# Shaping a nanobody against a Myxococcia dehydratase

The target is 4a-hydroxytetrahydrobiopterin dehydratase from Myxococcia, possibly one domain of it: MSVSQLHVDHWARVSREGTAVLSRTFTFPDWKTALAFVNAAGAVADAQDHHPLVELTWGRVTLFVWTHDEGGVGPRDVALCHAINALSPA

The starting binder is a 116-residue nanobody: QVQLQESGGGLVQAGGSLRLSCAASGNISPIVFSGWYRQAPGKEREFVAGIPEDIPFYADSVKGRFTISRDNAKNTVYLQMNSLKPEDTAVYYCAASVGIYTPPYWGQGTQVTVSS

A model of the two together, with the target as the first chain:
Amino acid sequence: MSVSQLHVDHWARVSREGTAVLSRTFTFPDWKTALAFVNAAGAVADAQDHHPLVELTWGRVTLFVWTHDEGGVGPRDVALCHAINALSPA
Amino acid sequence: QVQLQESGGGLVQAGGSLRLSCAASGNISPIVFSGWYRQAPGKEREFVAGIPEDIPFYADSVKGRFTISRDNAKNTVYLQMNSLKPEDTAVYYCAASVGIYTPPYWGQGTQVTVSS
């Protein structure tokens, strides 16, 4: 299985506290829009029964995705990131 | 204690349109997310559209064809579905989330069938 099969556009593969994770930072014009995005990403995560770690601050959301049981990045993480990439404000 | 009532499903030909409604009642003030999910036979439930903070979000598969909106006076969320395709066939569920420590509330579902 090639490393390219675990790549997701716009998501970086990084280490967080010794664990490989996928991470993406999103920026928004204000708190309200960032919070709305978190709730939309949460709905996507609920549909897949797989959830990110969320950092929210004014105008910025950073998501971290990995699989706790696997200790790193697997197919469910890639699927969630693709689904989050497909979200679009109107 | 949120009750959700869906309506508007049915049978339609490909290319047609339907409008789903989801009326909310009960203690609705703490709702932070309202939206729609769907589940086709043999498939997992998937997110379709949501309108947290009156800001619409869509799954990629429905962008440009579906429009979510909210009528605050009627506590009703709508899903206008245009240019319907057979792959849109599913039971559509209205969902509402009230935030931390509670699972989402769900409606009973409404069947949408798109024939080719």

The site is an alanine-rich target helix running from Lys32 to Ala47, together with the target's tail from Ala86 to Ala90. The nanobody meets it mainly through CDR2 and framework residues. Numbering is sequential along each chain, without an antibody scheme.

All structures and effects on binding here are computed predictions, not measurements. Each design makes changes to the binder on the baseline, the best design so far.

## CDR2 and the helix face

Are Phe33Met, Phe57Lys and Ala59Leu a good idea, given that Phe33 rests on target Ala43, Phe57 covers target Ala36, Phe37, Ala40 and Pro89, and Ala59 grazes target Ala86? A bad idea: predicted binding drops sharply, and no reliable pose emerges. Lysine's charge probably suits that nonpolar patch poorly, though the other changes may contribute.

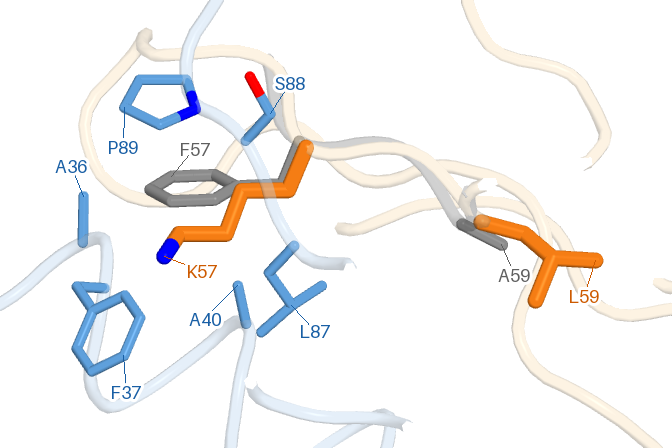
Phe57Lys and Ala59Leu overlaid on the baseline pose near target Ala36, Phe37 and Ala40, with old side chains gray, new ones orange and target residues blue. In every panel, a dashed line is a polar contact in that particular model; the text counts only contacts that most of the models share.

With Ile55Leu, Phe57Met and Tyr58Glu, does binding go down? Besides the Phe57 patch, these touch Ile55's contacts with target Lys32, Thr33 and Ala36, and Tyr58's light hold on the target's tail. Yes, predicted binding falls steeply, with no dependable placement. Leucine and methionine are still hydrophobic, so shape may matter, as may the new charge.

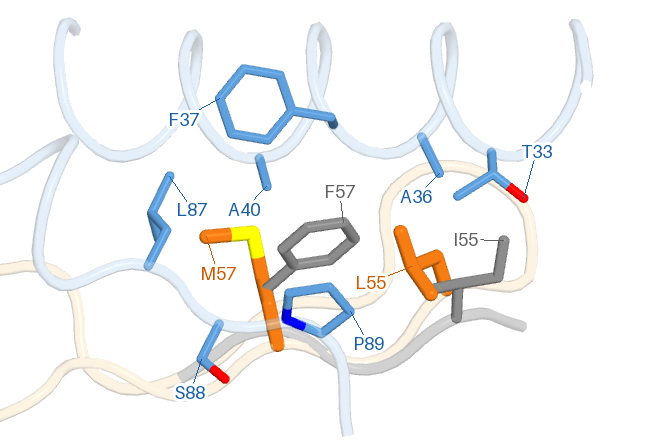
Phe57Met and Ile55Leu overlaid on the baseline pose beside target Thr33, Ala36 and Phe37.

Do Glu53Ile, Phe57Leu and Pro104Val weaken binding, when Glu53 lies against target Lys32 and Ala36, Phe57 covers its patch, and Pro104 skims target Asp46? Yes, greatly, in the prediction, and the pose becomes uncertain. Leucine may be unable to replace a broad, flat ring.

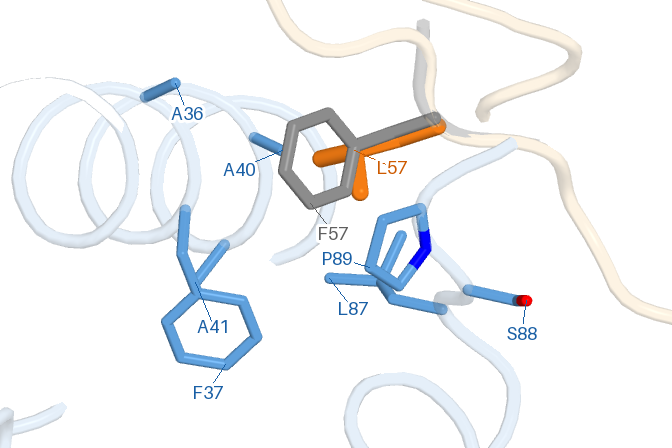
Phe57Leu overlaid on the baseline pose near target Ala36, Phe37 and Ala40.

Is there affinity to gain from Pro52Ser, Pro56Tyr and Phe57Met? Next to Phe57's patch, Pro52 touches target Ala36 and Asn39, while Pro56 touches target Ala90 and shares a backbone hydrogen bond with it. No, computed affinity is much lower, and no convincing complex forms. Losing both prolines could loosen CDR2 just as it loses the Phe57 ring.

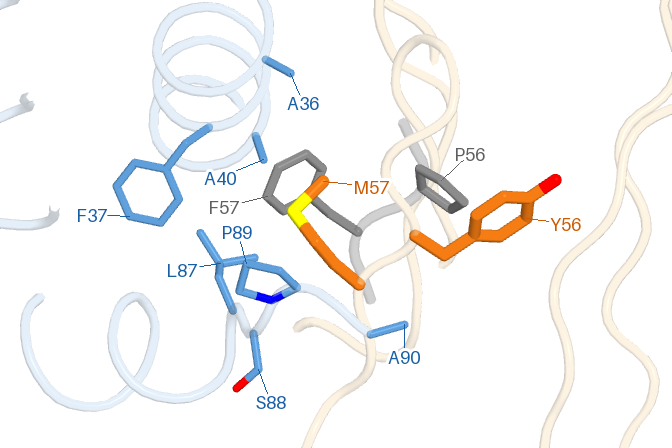
Phe57Met and Pro56Tyr beside target Phe37, Pro89 and Ala90.

What would you expect from Ile55Trp, Pro56Ala and Tyr58His, where Ile55 meets the target helix around Thr33 and the other two meet the tail? Probably far weaker binding, with no trustworthy pose. Phe57 is intact here, which suggests that its neighbors matter too. Tryptophan may crowd the helix, and alanine restrains the loop less than proline.

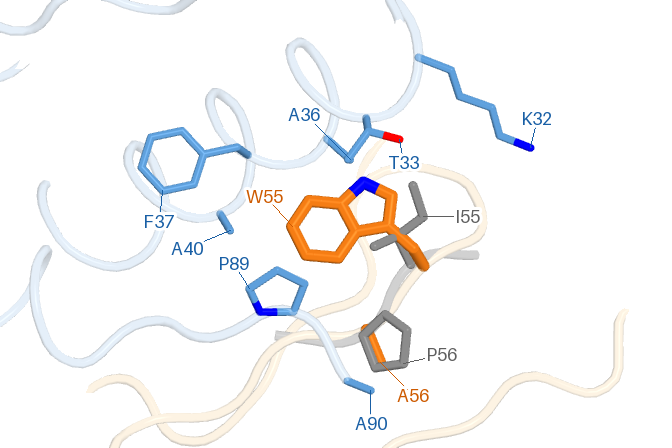
Ile55Trp and Pro56Ala overlaid on the baseline pose near target Lys32, Thr33 and Ala90.

What do Val32Met, Pro56Asp and Tyr58Asp do to affinity, given that binder Val32 grazes target Asn39, Pro56 holds target Ala90, and Tyr58 brushes the tail? They reduce predicted affinity severely and leave the pose unresolved. Two acids beside a largely nonpolar tail may be costly to shield from water.

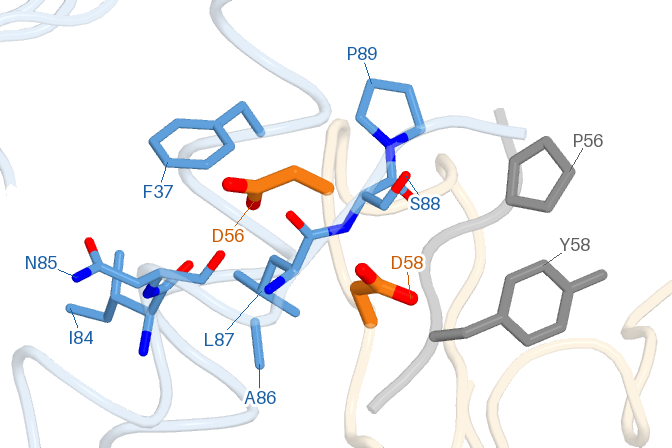
Pro56Asp and Tyr58Asp overlaid on the baseline pose near target Ala86, Leu87, Ser88 and Pro89.

## The three loops along the helix

Are Pro52Ser, Ile100Leu and Tyr101Gly a good idea, when Pro52 touches target Ala36 and Asn39 and the other two have no steady partner? A good idea: predicted affinity rises, and this becomes the baseline. Ser52 keeps the Ala36 contact and hydrogen-bonds to Asn39. Leu100 settles on target Asn39 and Gly42, and the Gly101 backbone hydrogen-bonds to target Asp46.

In exchange, binder Tyr37 loses its hydrogen bond to target Ala43 and its contact with target Ala47, and binder Phe47 leaves target Val44. Glycine's flexibility may let CDR3 approach the helix, but no single change can take the credit.

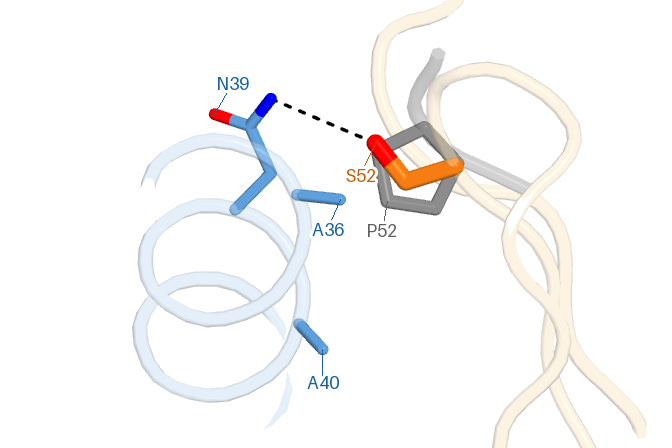
Pro52Ser beside target Ala36, Asn39 and Ala40.

After Phe33Tyr, Ile55Leu and Pro56Arg, does binding go down, given that Phe33 now covers target Ala40 and Ala43, Ile55 sits on target Ala36, and Pro56 holds target Ala90? Yes, predicted binding plunges, and the pose is unreliable. Tyrosine's hydroxyl may lack a partner among the alanines, and CDR2 again loses its proline.

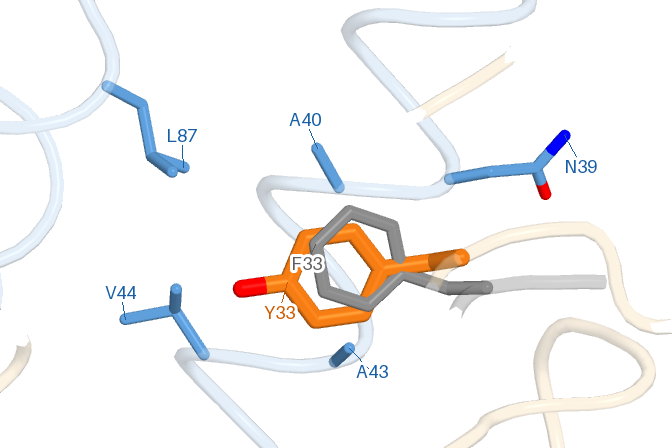
Phe33Tyr near target Ala40, Ala43 and Val44.

Do Phe33Tyr, Phe57Leu and Gly101Lys weaken binding, when the two rings cover the target helix from Ala36 to Ala43 and Gly101 bonds to target Asp46? Yes, modelled binding is far weaker, with no credible placement. Lysine might seem a match for Asp46, but it could disturb the backbone shape while both ring contacts are also altered.

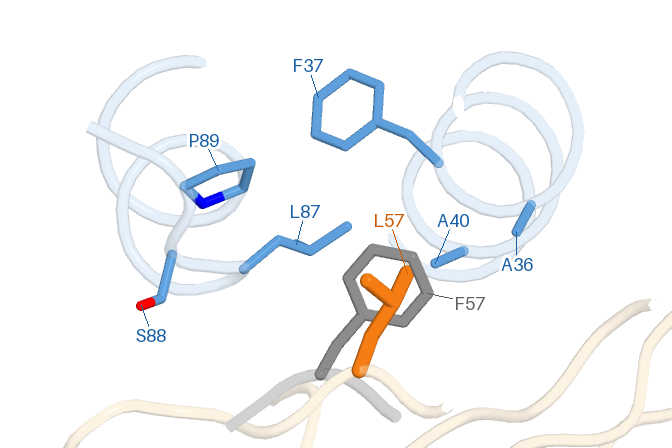
Phe57Leu beside target Ala36, Phe37 and Ala40.

Do Ile55Ser, Thr102Phe and Pro104Ala bring a gain in affinity, where Ile55 touches target Ala36, Thr102 grazes target Asp46, and Pro104 rests on target Asp46 and Ala47? No, they greatly reduce predicted affinity, and the binder finds no clear pose. Smaller side chains at 55 and 104 may give up packing at both ends of the helix.

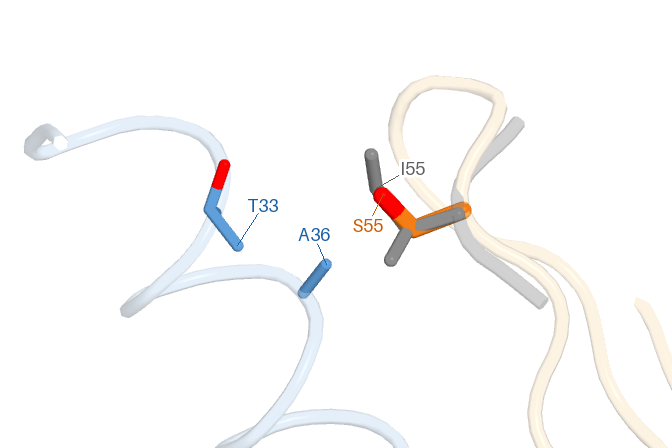
Ile55Ser near target Thr33 and Ala36.

What should Phe57Gly, Ala59Gly and Thr102Ser do, given that Phe57 fills its patch while Ala59 and Thr102 only skim target Ala86 and Asp46, respectively? Probably weaken binding a great deal, and no firm pose appears. Removing the ring likely uncovers the patch, and two glycines could slacken the chain.

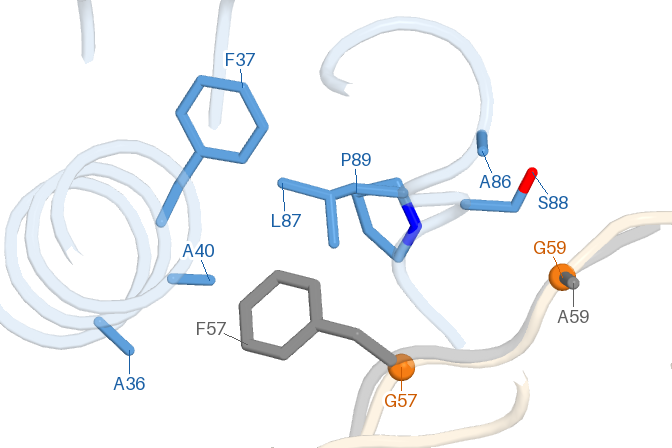
Phe57Gly and Ala59Gly overlaid on the baseline pose near target Phe37, Ala40 and Ala86.

## The rim around target Lys32 and Asn39

What does Glu53Asp do to affinity, with Glu53 lying against target Lys32 and Ala36? It leaves predicted affinity about level, so the baseline stays. The shorter Asp53 only grazes Lys32. Binder Phe47 gains target Ala86, while Ser52 loses its hydrogen bond to target Asn39. Glutamate's longer reach seems to add little.

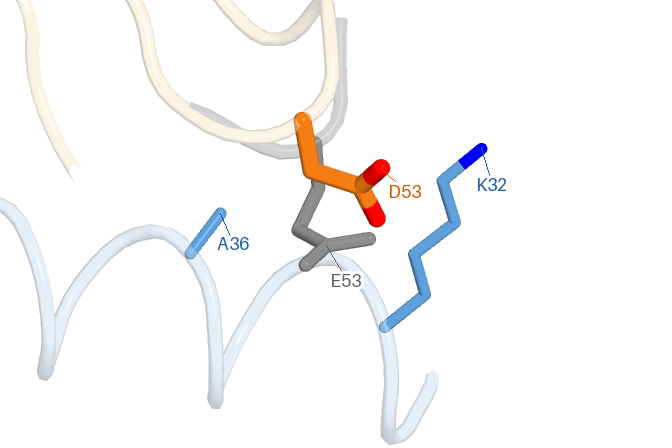
Glu53Asp beside target Lys32 and Ala36.

Are Val32Ile, Leu100Asn and Thr102Lys a good idea, when Val32 grazes target Asn39, Leu100 rests on target Asn39 and Gly42, and Thr102 skims target Asp46? A good idea: computed affinity rises, making this the baseline. Ile32 packs against Asn39, perhaps thanks to its extra carbon. Asn100 and Lys102 only brush Asp46, so a salt bridge does not explain the gain. Binder Lys63 adds a hydrogen bond to the target Ser88 backbone, and binder Ser97 meets target Ala43. The benefit may come from a small overall resettling.

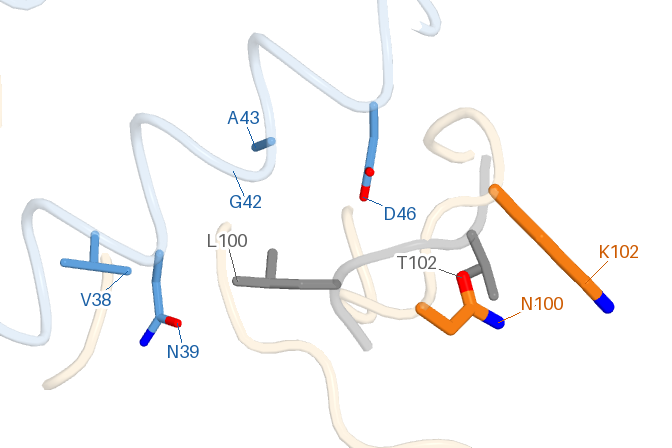
Leu100Asn and Thr102Lys near target Asn39, Gly42 and Asp46.

With Ser52Tyr, Glu53Tyr and Asn100Lys, does binding go down? Ser52 touches target Ala36 and bonds to target Asn39, Glu53 touches target Lys32, and Asn100 brushes target Asp46. Yes, predicted binding drops heavily, and no stable placement is found. Two large rings may not fit so close to the helix.

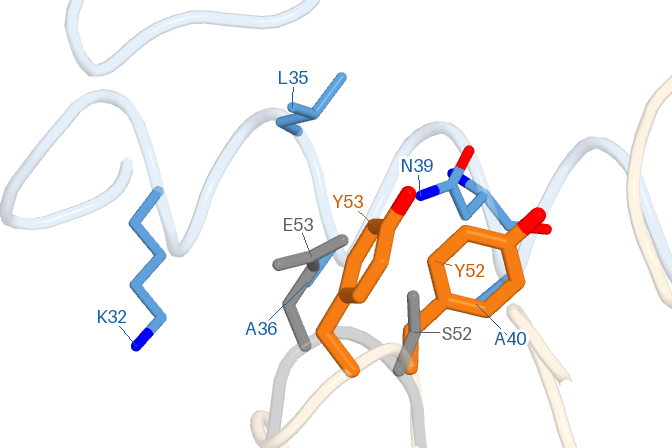
Ser52Tyr and Glu53Tyr overlaid on the baseline pose near target Lys32, Ala36 and Asn39.

Does Glu53Gly, which removes a side chain resting on target Lys32, weaken binding? No, it strengthens predicted binding and becomes the baseline. Gly53 has no steady contact, but neighboring binder Asp54 now forms a salt bridge with Lys32. Binder Phe47 gains target Ala86, while Ser52 loses its bond to target Asn39 and Ile55 leaves target Thr33. This change comes alone, so the gain is its own. Glycine probably gives Asp54 room or freedom that aspartate at 53 does not.

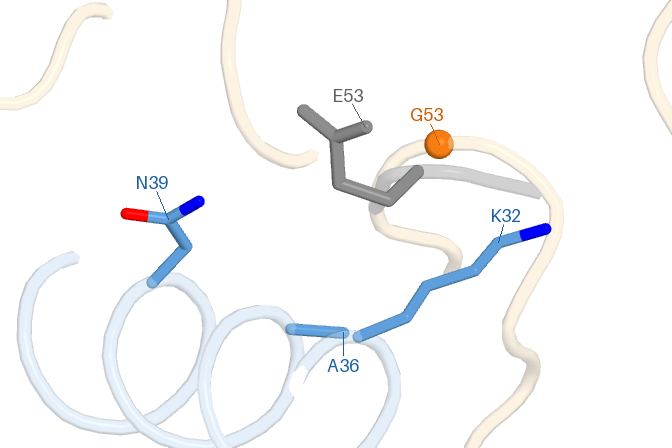
Glu53Gly near target Lys32, Ala36 and Asn39.

Is there affinity to gain from Ile32Gln, Ser52Ile and Phe57Met, where Ile32 touches target Asn39, Ser52 touches target Ala36, and Phe57 covers target Ala36, Phe37 and Ala40? No, predicted affinity falls, and the baseline stays. The binder adopts a different pose: Gln32 meets target Phe26 and hydrogen-bonds to target Ser88, Ile52 covers target Ala36 and Phe37, and Met57 keeps only Ala36. These contacts apparently cannot replace the earlier fit.

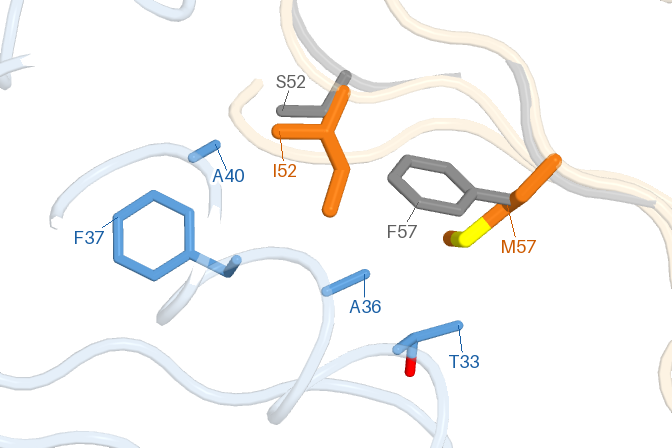
Phe57Met and Ser52Ile near target Ala36, Phe37 and Ala40, with the old binder overlaid on the new pose.

## What this target wants

The best design carries Val32Ile, Pro52Ser, Glu53Gly, Ile100Asn, Tyr101Gly and Thr102Lys. It is predicted to bind far better than the start, with moderate confidence in its interface.

Its sequence is: QVQLQESGGGLVQAGGSLRLSCAASGNISPIIFSGWYRQAPGKEREFVAGISGDIPFYADSVKGRFTISRDNAKNTVYLQMNSLKPEDTAVYYCAASVGNGKPPYWGQGTQVTVSS

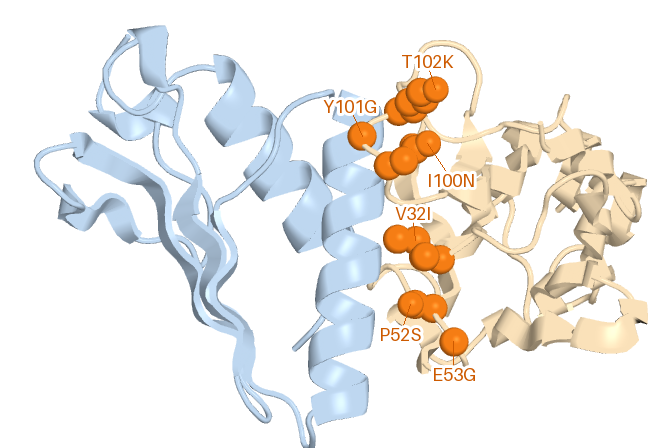
The final complex, with the target pale blue, the binder pale orange and side chains that differ from the start as orange spheres.

The predictions favor nonpolar cover for the helix: binder Phe57 over target Ala36, Phe37 and Ala40, binder Phe33 over target Ala40 and Ala43, and binder Ile55 and Pro104 at either end. At the target's tail, binder Phe47 packs on Ala86 and Leu87, while binder Tyr58, Asp60 and Lys63 hydrogen-bond to Ser88.

At the rim, they favor binder Ile32 against target Asn39, a small residue at 52, glycine at 53 with Asp54 facing target Lys32, and glycine at 101 with its backbone facing target Asp46.

They argue against bulk at binder positions 52 and 53, and against replacing Phe33 or the stretch from Ile55 to Tyr58. Every design that does either fares worse, but always with several changes at once, so no one of those residues is shown to be essential.